Engineer: The site on adenosylcobinamide kinase from Eubacteriales sets a small hydrophobic patch beside a loop crowded with both kinds of charge. A binder has to cover the patch while accommodating polar groups that would otherwise sit in water. Ours is a 116-residue nanobody.

The target: MILITGGSFQGKTEFAVMRFPERERIVHFEEQVRDWIREGLDPICQTERLVKEHPDSVVVIDEIGSGIVPMNQEERIWREAVGRAGCKIAESAVEVYRVMSGIGIRIK

The starting nanobody: QLQLVESGGGLVQAGGSLRLSCTASGSSDLMGWFRQGPGKEREFVAYINIGSGITYYADSVKGRFTISRDNAKNTLYLQMNSLKSEDTAVYYCAADTLTRISKNVWGKGTRVTVSS

The predicted pose of the binder on its target:
């Protein structure tokens, strides 16, 4: 598994496609986490299942924990869950990249 | 199911030009070109984000190759100028719909041979 992270609109998905063109991609994982929360599912359990079912995939996640503090509790719950899910993926990933302005920097 | 058909490959002398075409049977969010030289892995050449119009190029082709598309025909183009022998490869059109779980859809490729 490969993890690609960075701020919104930094070119993460484009980096994933250019660097790992042969791999399956799981994009907008932060929105998948939001959907699981809204469905009443445990996003960490669902993330562990995803890692087992898609061991060779590239996962793309927005870094949503930096910047302005969320205005409501639903957003806070979501931010925390994305952070924890991202850490779970990073533990299983063989490579981790952070993308800024279209430039990917390997950090694991 | 999305299908991609490349055309325009051939034999060309170094310093020459070719224009590759890729016709898509449906919509996608990213389209681009990759190439595979003899004994090499498939490598990135150029990409275009369909929504934003932003283009990306490999350093080895920047300034020589231009990616563009005709939205009405669902056709992607690669204009290749100042061709070099190292540009010899099979060129593949690629597209991705950027659904939550996706892979590139690949064309069958078109061969470009640059003679010195």

How do they meet?

Analyst: All structures and binding outcomes here are computational estimates, not measurements. Numbering is sequential along each chain and follows no antibody scheme. The binder's Leu30, Phe34, Phe44, Tyr47, Tyr56 and Trp106 cover the target's Val17, Met18 and Pro21. Its third binding loop, CDR3, pairs backbone to backbone with target Arg25 and Val27. Each trial is compared with the reference, the best design so far.

Engineer: What does N104T, in CDR3, do?

Analyst: It is predicted to be helpful and joins the reference. Like asparagine, threonine hydrogen-bonds to the target's Arg25 and Pro21 backbone, and binder Asp96 now touches target Val17. The branched, less flexible threonine may hold the same bonds more steadily.

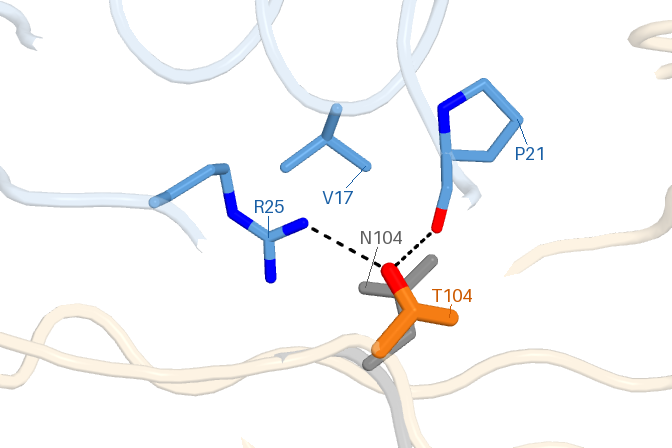
N104T with target Val17, Pro21 and Arg25, showing the old side chain in gray, the new in orange and the target in blue. Each close-up shows one of several predicted models, with close polar atoms joined by dashes; the text counts only contacts that most of the models share.

Engineer: And N49K/S102E?

Analyst: The pair is predicted to be very harmful. Lys49, in CDR2, replaces a hydrogen bond to target Glu14 with packing and a salt bridge. Glu102 keeps the backbone bond to target Arg25 and likewise adds packing and a salt bridge. These attractive-looking contacts don't explain the loss, and this trial cannot separate the mutations.

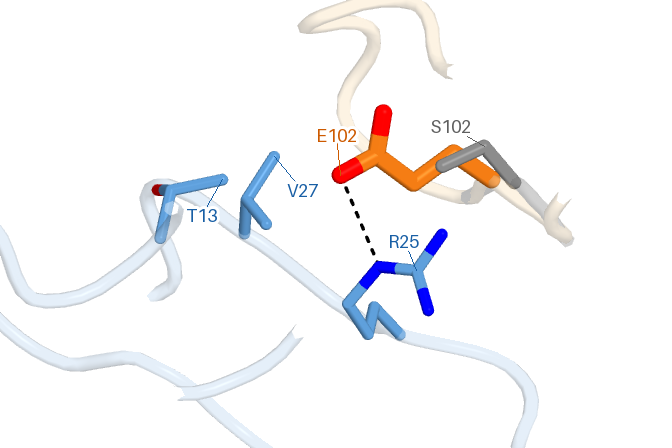
S102E with target Thr13, Arg25 and Val27.

Engineer: What about D96N, near the start of CDR3?

Analyst: This mutation is predicted to be helpful and is carried forward. Asn96 still rests against target Val17 but gives up the salt bridge to Arg25, while binder Tyr47 regains contact with target Met18. A neutral amide may be cheaper to bury beside valine than a carboxylate.

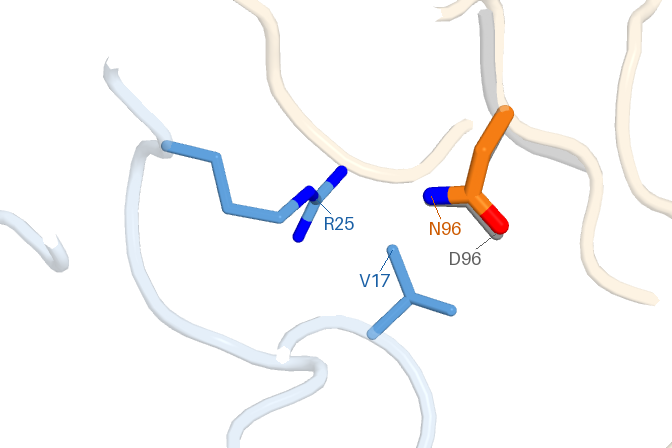
D96N with target Val17 and Arg25.

Engineer: How does S102Q fare?

Analyst: It is predicted to be strongly harmful. Glutamine keeps the backbone bond and adds packing and a hydrogen bond to target Arg25. Binder Asn96 also bonds to that arginine, while binder Ile101 loses target Ile26. The new polar network may pull the loop out of its better fit.

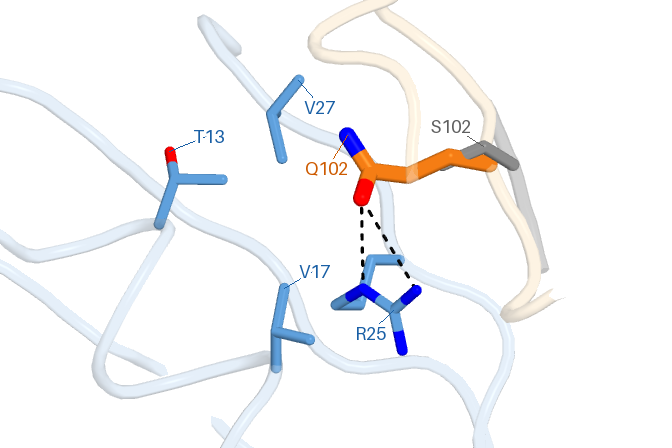
S102Q with target Thr13, Val17, Arg25 and Val27.

Engineer: What happens with T104W?

Analyst: Tryptophan is predicted to be very harmful. No reliable bound arrangement emerges, so its contacts are unknown. The ring is probably too bulky for the spot where threonine bonds to target Pro21 and Arg25.

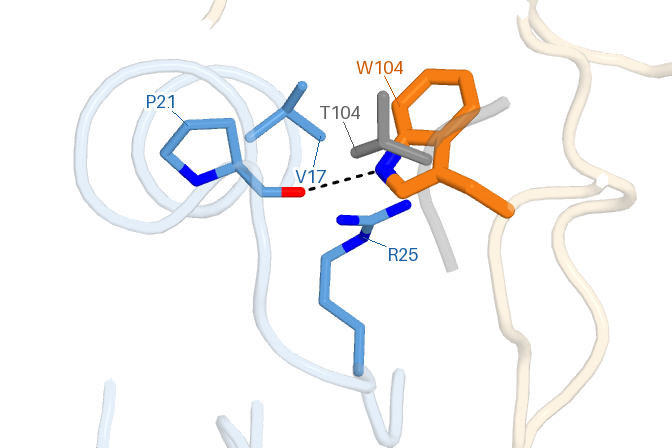
T104W with target Val17, Pro21 and Arg25.

Engineer: And T104N, restoring the starting residue?

Analyst: The reversal is predicted to be highly harmful, so Thr104 stays. Both residues bond to target Pro21 and Arg25, leaving the gap unexplained by contacts. Threonine is favored whether binder position 96 holds aspartate or asparagine.

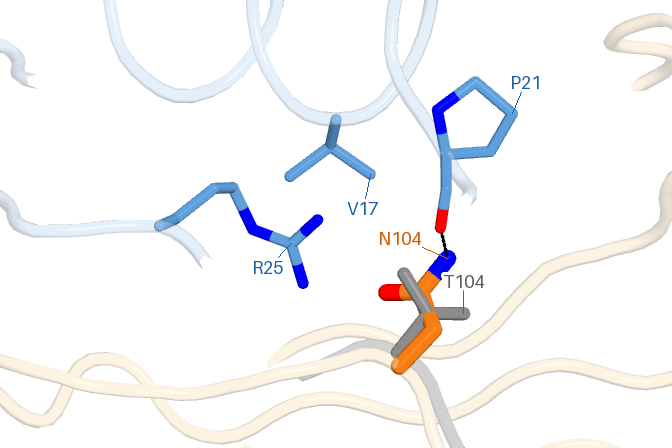
T104N with target Val17, Pro21 and Arg25.

Engineer: What does S102E do alone?

Analyst: It is predicted to be harmless but no improvement, and Ser102 stays. Glutamate adds packing and a salt bridge to target Arg25, perhaps offset by binder Ile101 losing target Ile26. That casts suspicion on N49K in the earlier pair, although position 96 has changed since.

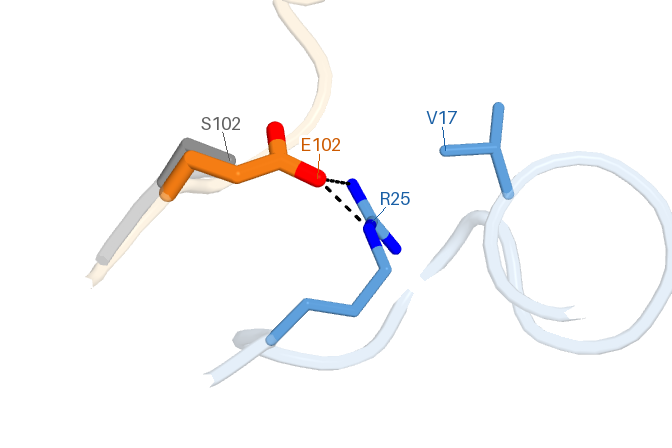
S102E with target Val17 and Arg25.

Engineer: And S102P?

Analyst: Proline is predicted to be severely harmful, and no dependable model of the complex results. It lacks a backbone amide hydrogen and restricts the chain's shape, so it probably disrupts the backbone pairing that serine makes with target Arg25.

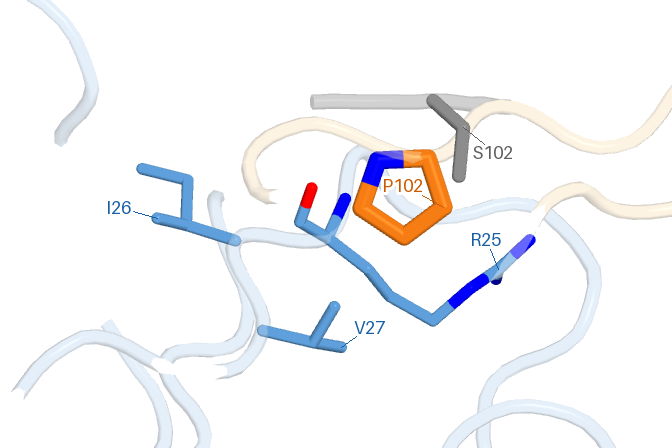
S102P with target Arg25, Ile26 and Val27.

Engineer: Next door, what about I101V?

Analyst: The predicted effect is neutral, so the reference keeps isoleucine. Valine, one carbon smaller, still touches target Glu24 but no longer reaches Ile26. Losing that contact is therefore unlikely to explain the S102Q result by itself.

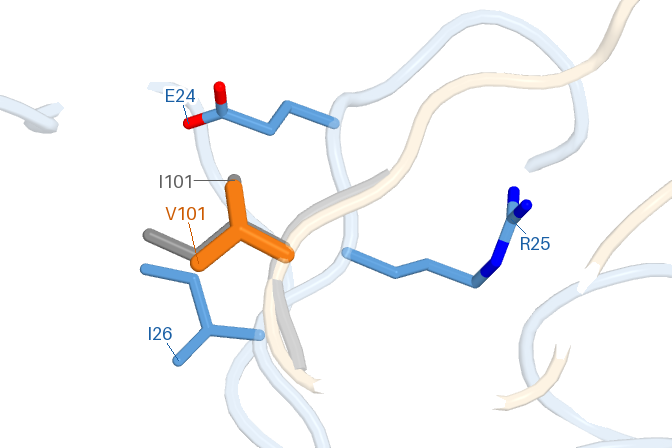
I101V with target Glu24, Arg25 and Ile26.

Engineer: How does N96P/S102Q compare?

Analyst: Together they are predicted to be harmless, without displacing the reference. Pro96 keeps the contact with target Val17, Gln102 bonds to target Arg25 and lies against it and Val27, and binder Lys103 gains a salt bridge to target Glu24. Proline thus offsets the penalty of S102Q alone, perhaps because it cannot form Asn96's extra bond to Arg25.

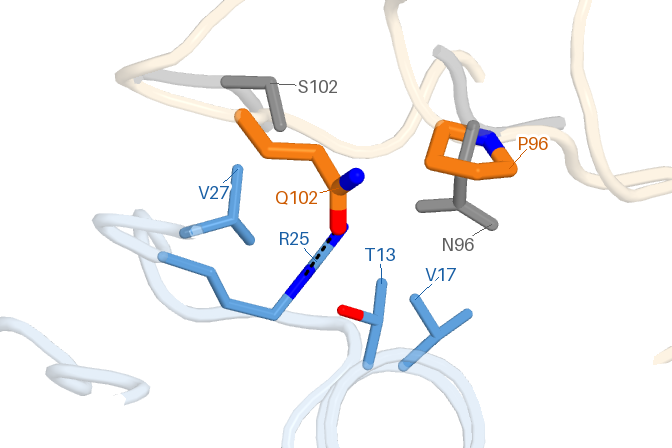
N96P/S102Q with target Thr13, Val17, Arg25 and Val27.

Engineer: What about T99M/K103D?

Analyst: That combination is predicted to be harmful. Position 99 only grazes target Val27 with either side chain. Asp103 lies against target Glu24 as lysine does, but brings two negative charges together. Repulsion is a plausible cause, though methionine may contribute.

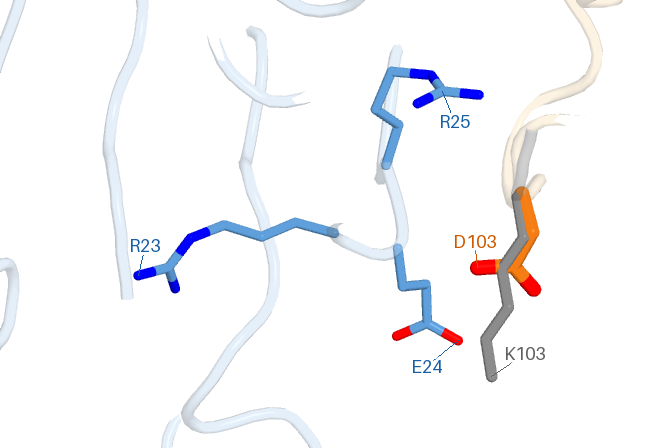
K103D with target Arg23, Glu24 and Arg25.

Engineer: And L98V?

Analyst: It is predicted to make little difference and is not adopted. Leucine and valine both contact target Thr13, so the smaller hydrophobic side chain seems sufficient.

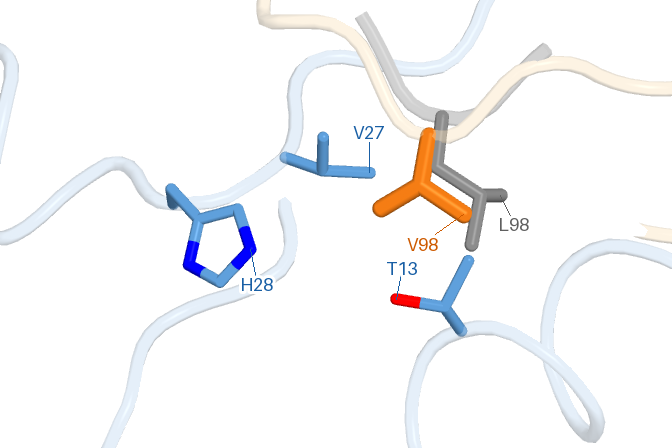
L98V with target Thr13, Val27 and His28.

Engineer: What does T99G do?

Analyst: Glycine is predicted to be harmful. The marginal contact with target Val27 persists, but binder Asn49 loses its hydrogen bond to target Glu14. Removing the side chain may loosen CDR3, with effects elsewhere in the interface.

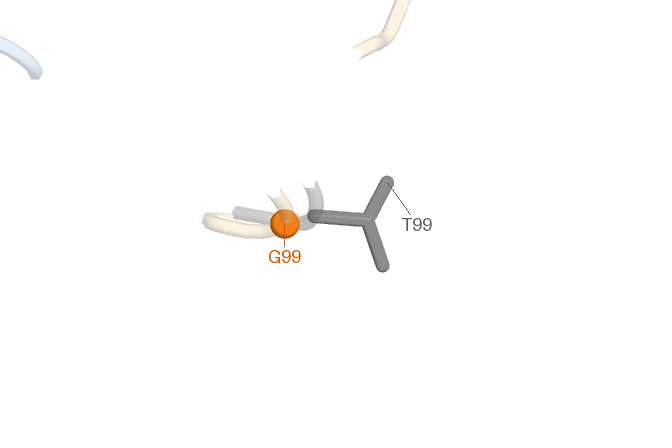
T99G, with no target residue close enough to be drawn.

Engineer: How about I50L/K103R?

Analyst: This pair is predicted to be helpful and becomes the reference. Position 50, in CDR2, has no lasting target contact before or after, and Arg103 rests on target Glu24 as lysine does. Arginine's broader positive group may suit that acidic neighbor, or leucine may settle CDR2. Neither can take the credit alone.

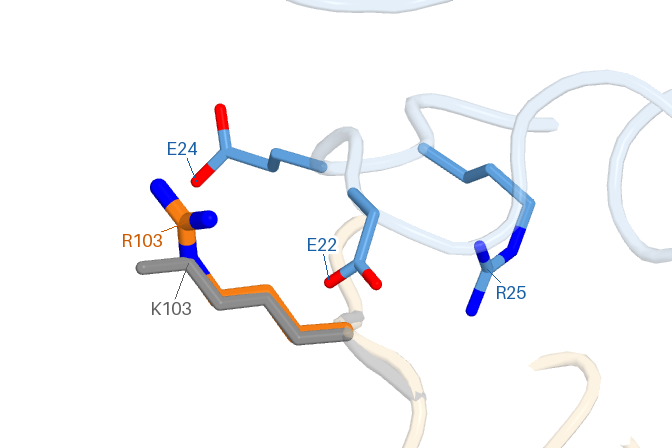
K103R with target Glu22, Glu24 and Arg25.

Engineer: What does S102Q do on this reference?

Analyst: Again it is predicted to be very harmful. Gln102 adds contacts with target Arg25 and Val27, and binder Arg103 gains a salt bridge to target Glu24. As before, binder Asn96 bonds to Arg25 and Ile101 loses target Ile26, which supports the idea that Gln102 and Asn96 combine poorly.

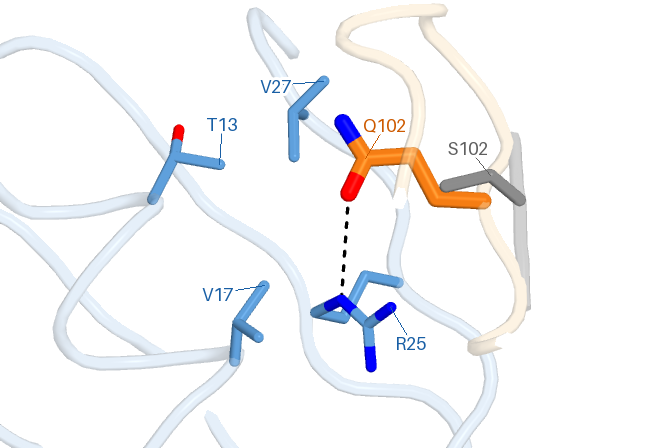
S102Q with target Thr13, Val17, Arg25 and Val27.

Engineer: And R103H?

Analyst: Histidine is predicted to be harmful. It still touches target Glu24, but being shorter and mostly uncharged, it probably complements the carboxylate less well.

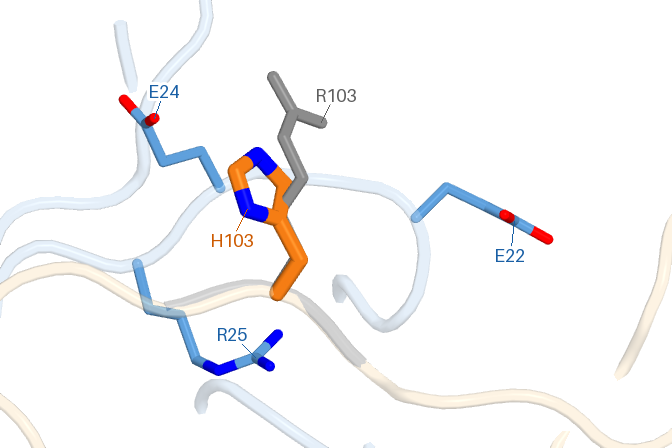
R103H with target Glu22, Glu24 and Arg25.

Engineer: What about T99G, with Leu50 and Arg103 present?

Analyst: Here too it is predicted to be harmful. Position 99 still only brushes target Val27, and no contact is lost this time. Loop flexibility fits both glycine trials better than the lost Asn49 bond does.

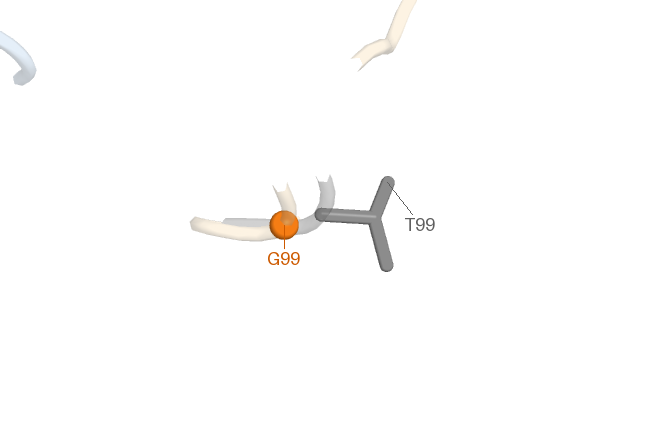
T99G, with no target residue near enough to show.

Engineer: Which design comes out best?

Analyst: The one carrying I50L/D96N/K103R/N104T. It is predicted to bind far better than the start, with a confidently modelled interface.

Its sequence: QLQLVESGGGLVQAGGSLRLSCTASGSSDLMGWFRQGPGKEREFVAYINLGSGITYYADSVKGRFTISRDNAKNTLYLQMNSLKSEDTAVYYCAANTLTRISRTVWGKGTRVTVSS

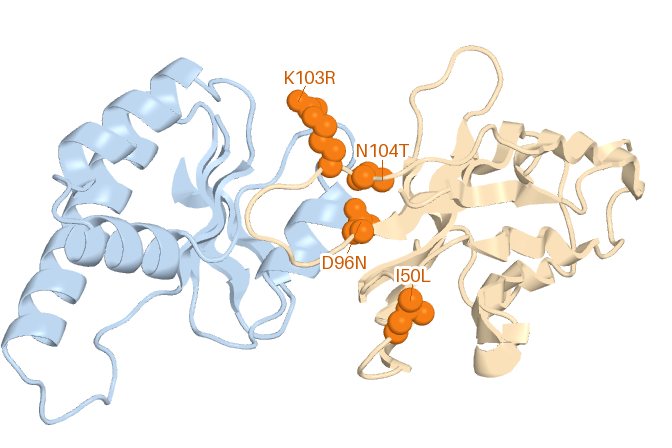
The final complex, with the target in pale blue, the binder in pale orange and the side chains that differ from the start as orange spheres.

Engineer: So what does this target want from a binder?

Analyst: The predictions favor a largely aromatic face over target Val17, Met18 and Pro21, with binder Arg100 and Ser102 pairing with the backbone of target Val27 and Arg25. Around these, binder Arg42 and Arg100 form salt bridges to target Glu22 and Asp35, and Asn49 bonds to target Glu14. The aromatic face and those arginines are never varied, so their importance is inferred from contacts.

Within CDR3, the predictions favor neutral asparagine at 96, threonine at 99 and 104, serine at 102 with glutamate tolerated, and a positive side chain at 103. Valine suffices at 98 or 101. They disfavor glycine at 99, proline at 102, Gln102 alongside Asn96, histidine and probably aspartate at 103, and tryptophan or asparagine at 104. Extra bonds to target Arg25 bring no predicted gain in these trials, so preserving the loop's fit appears to matter more than adding polar contacts.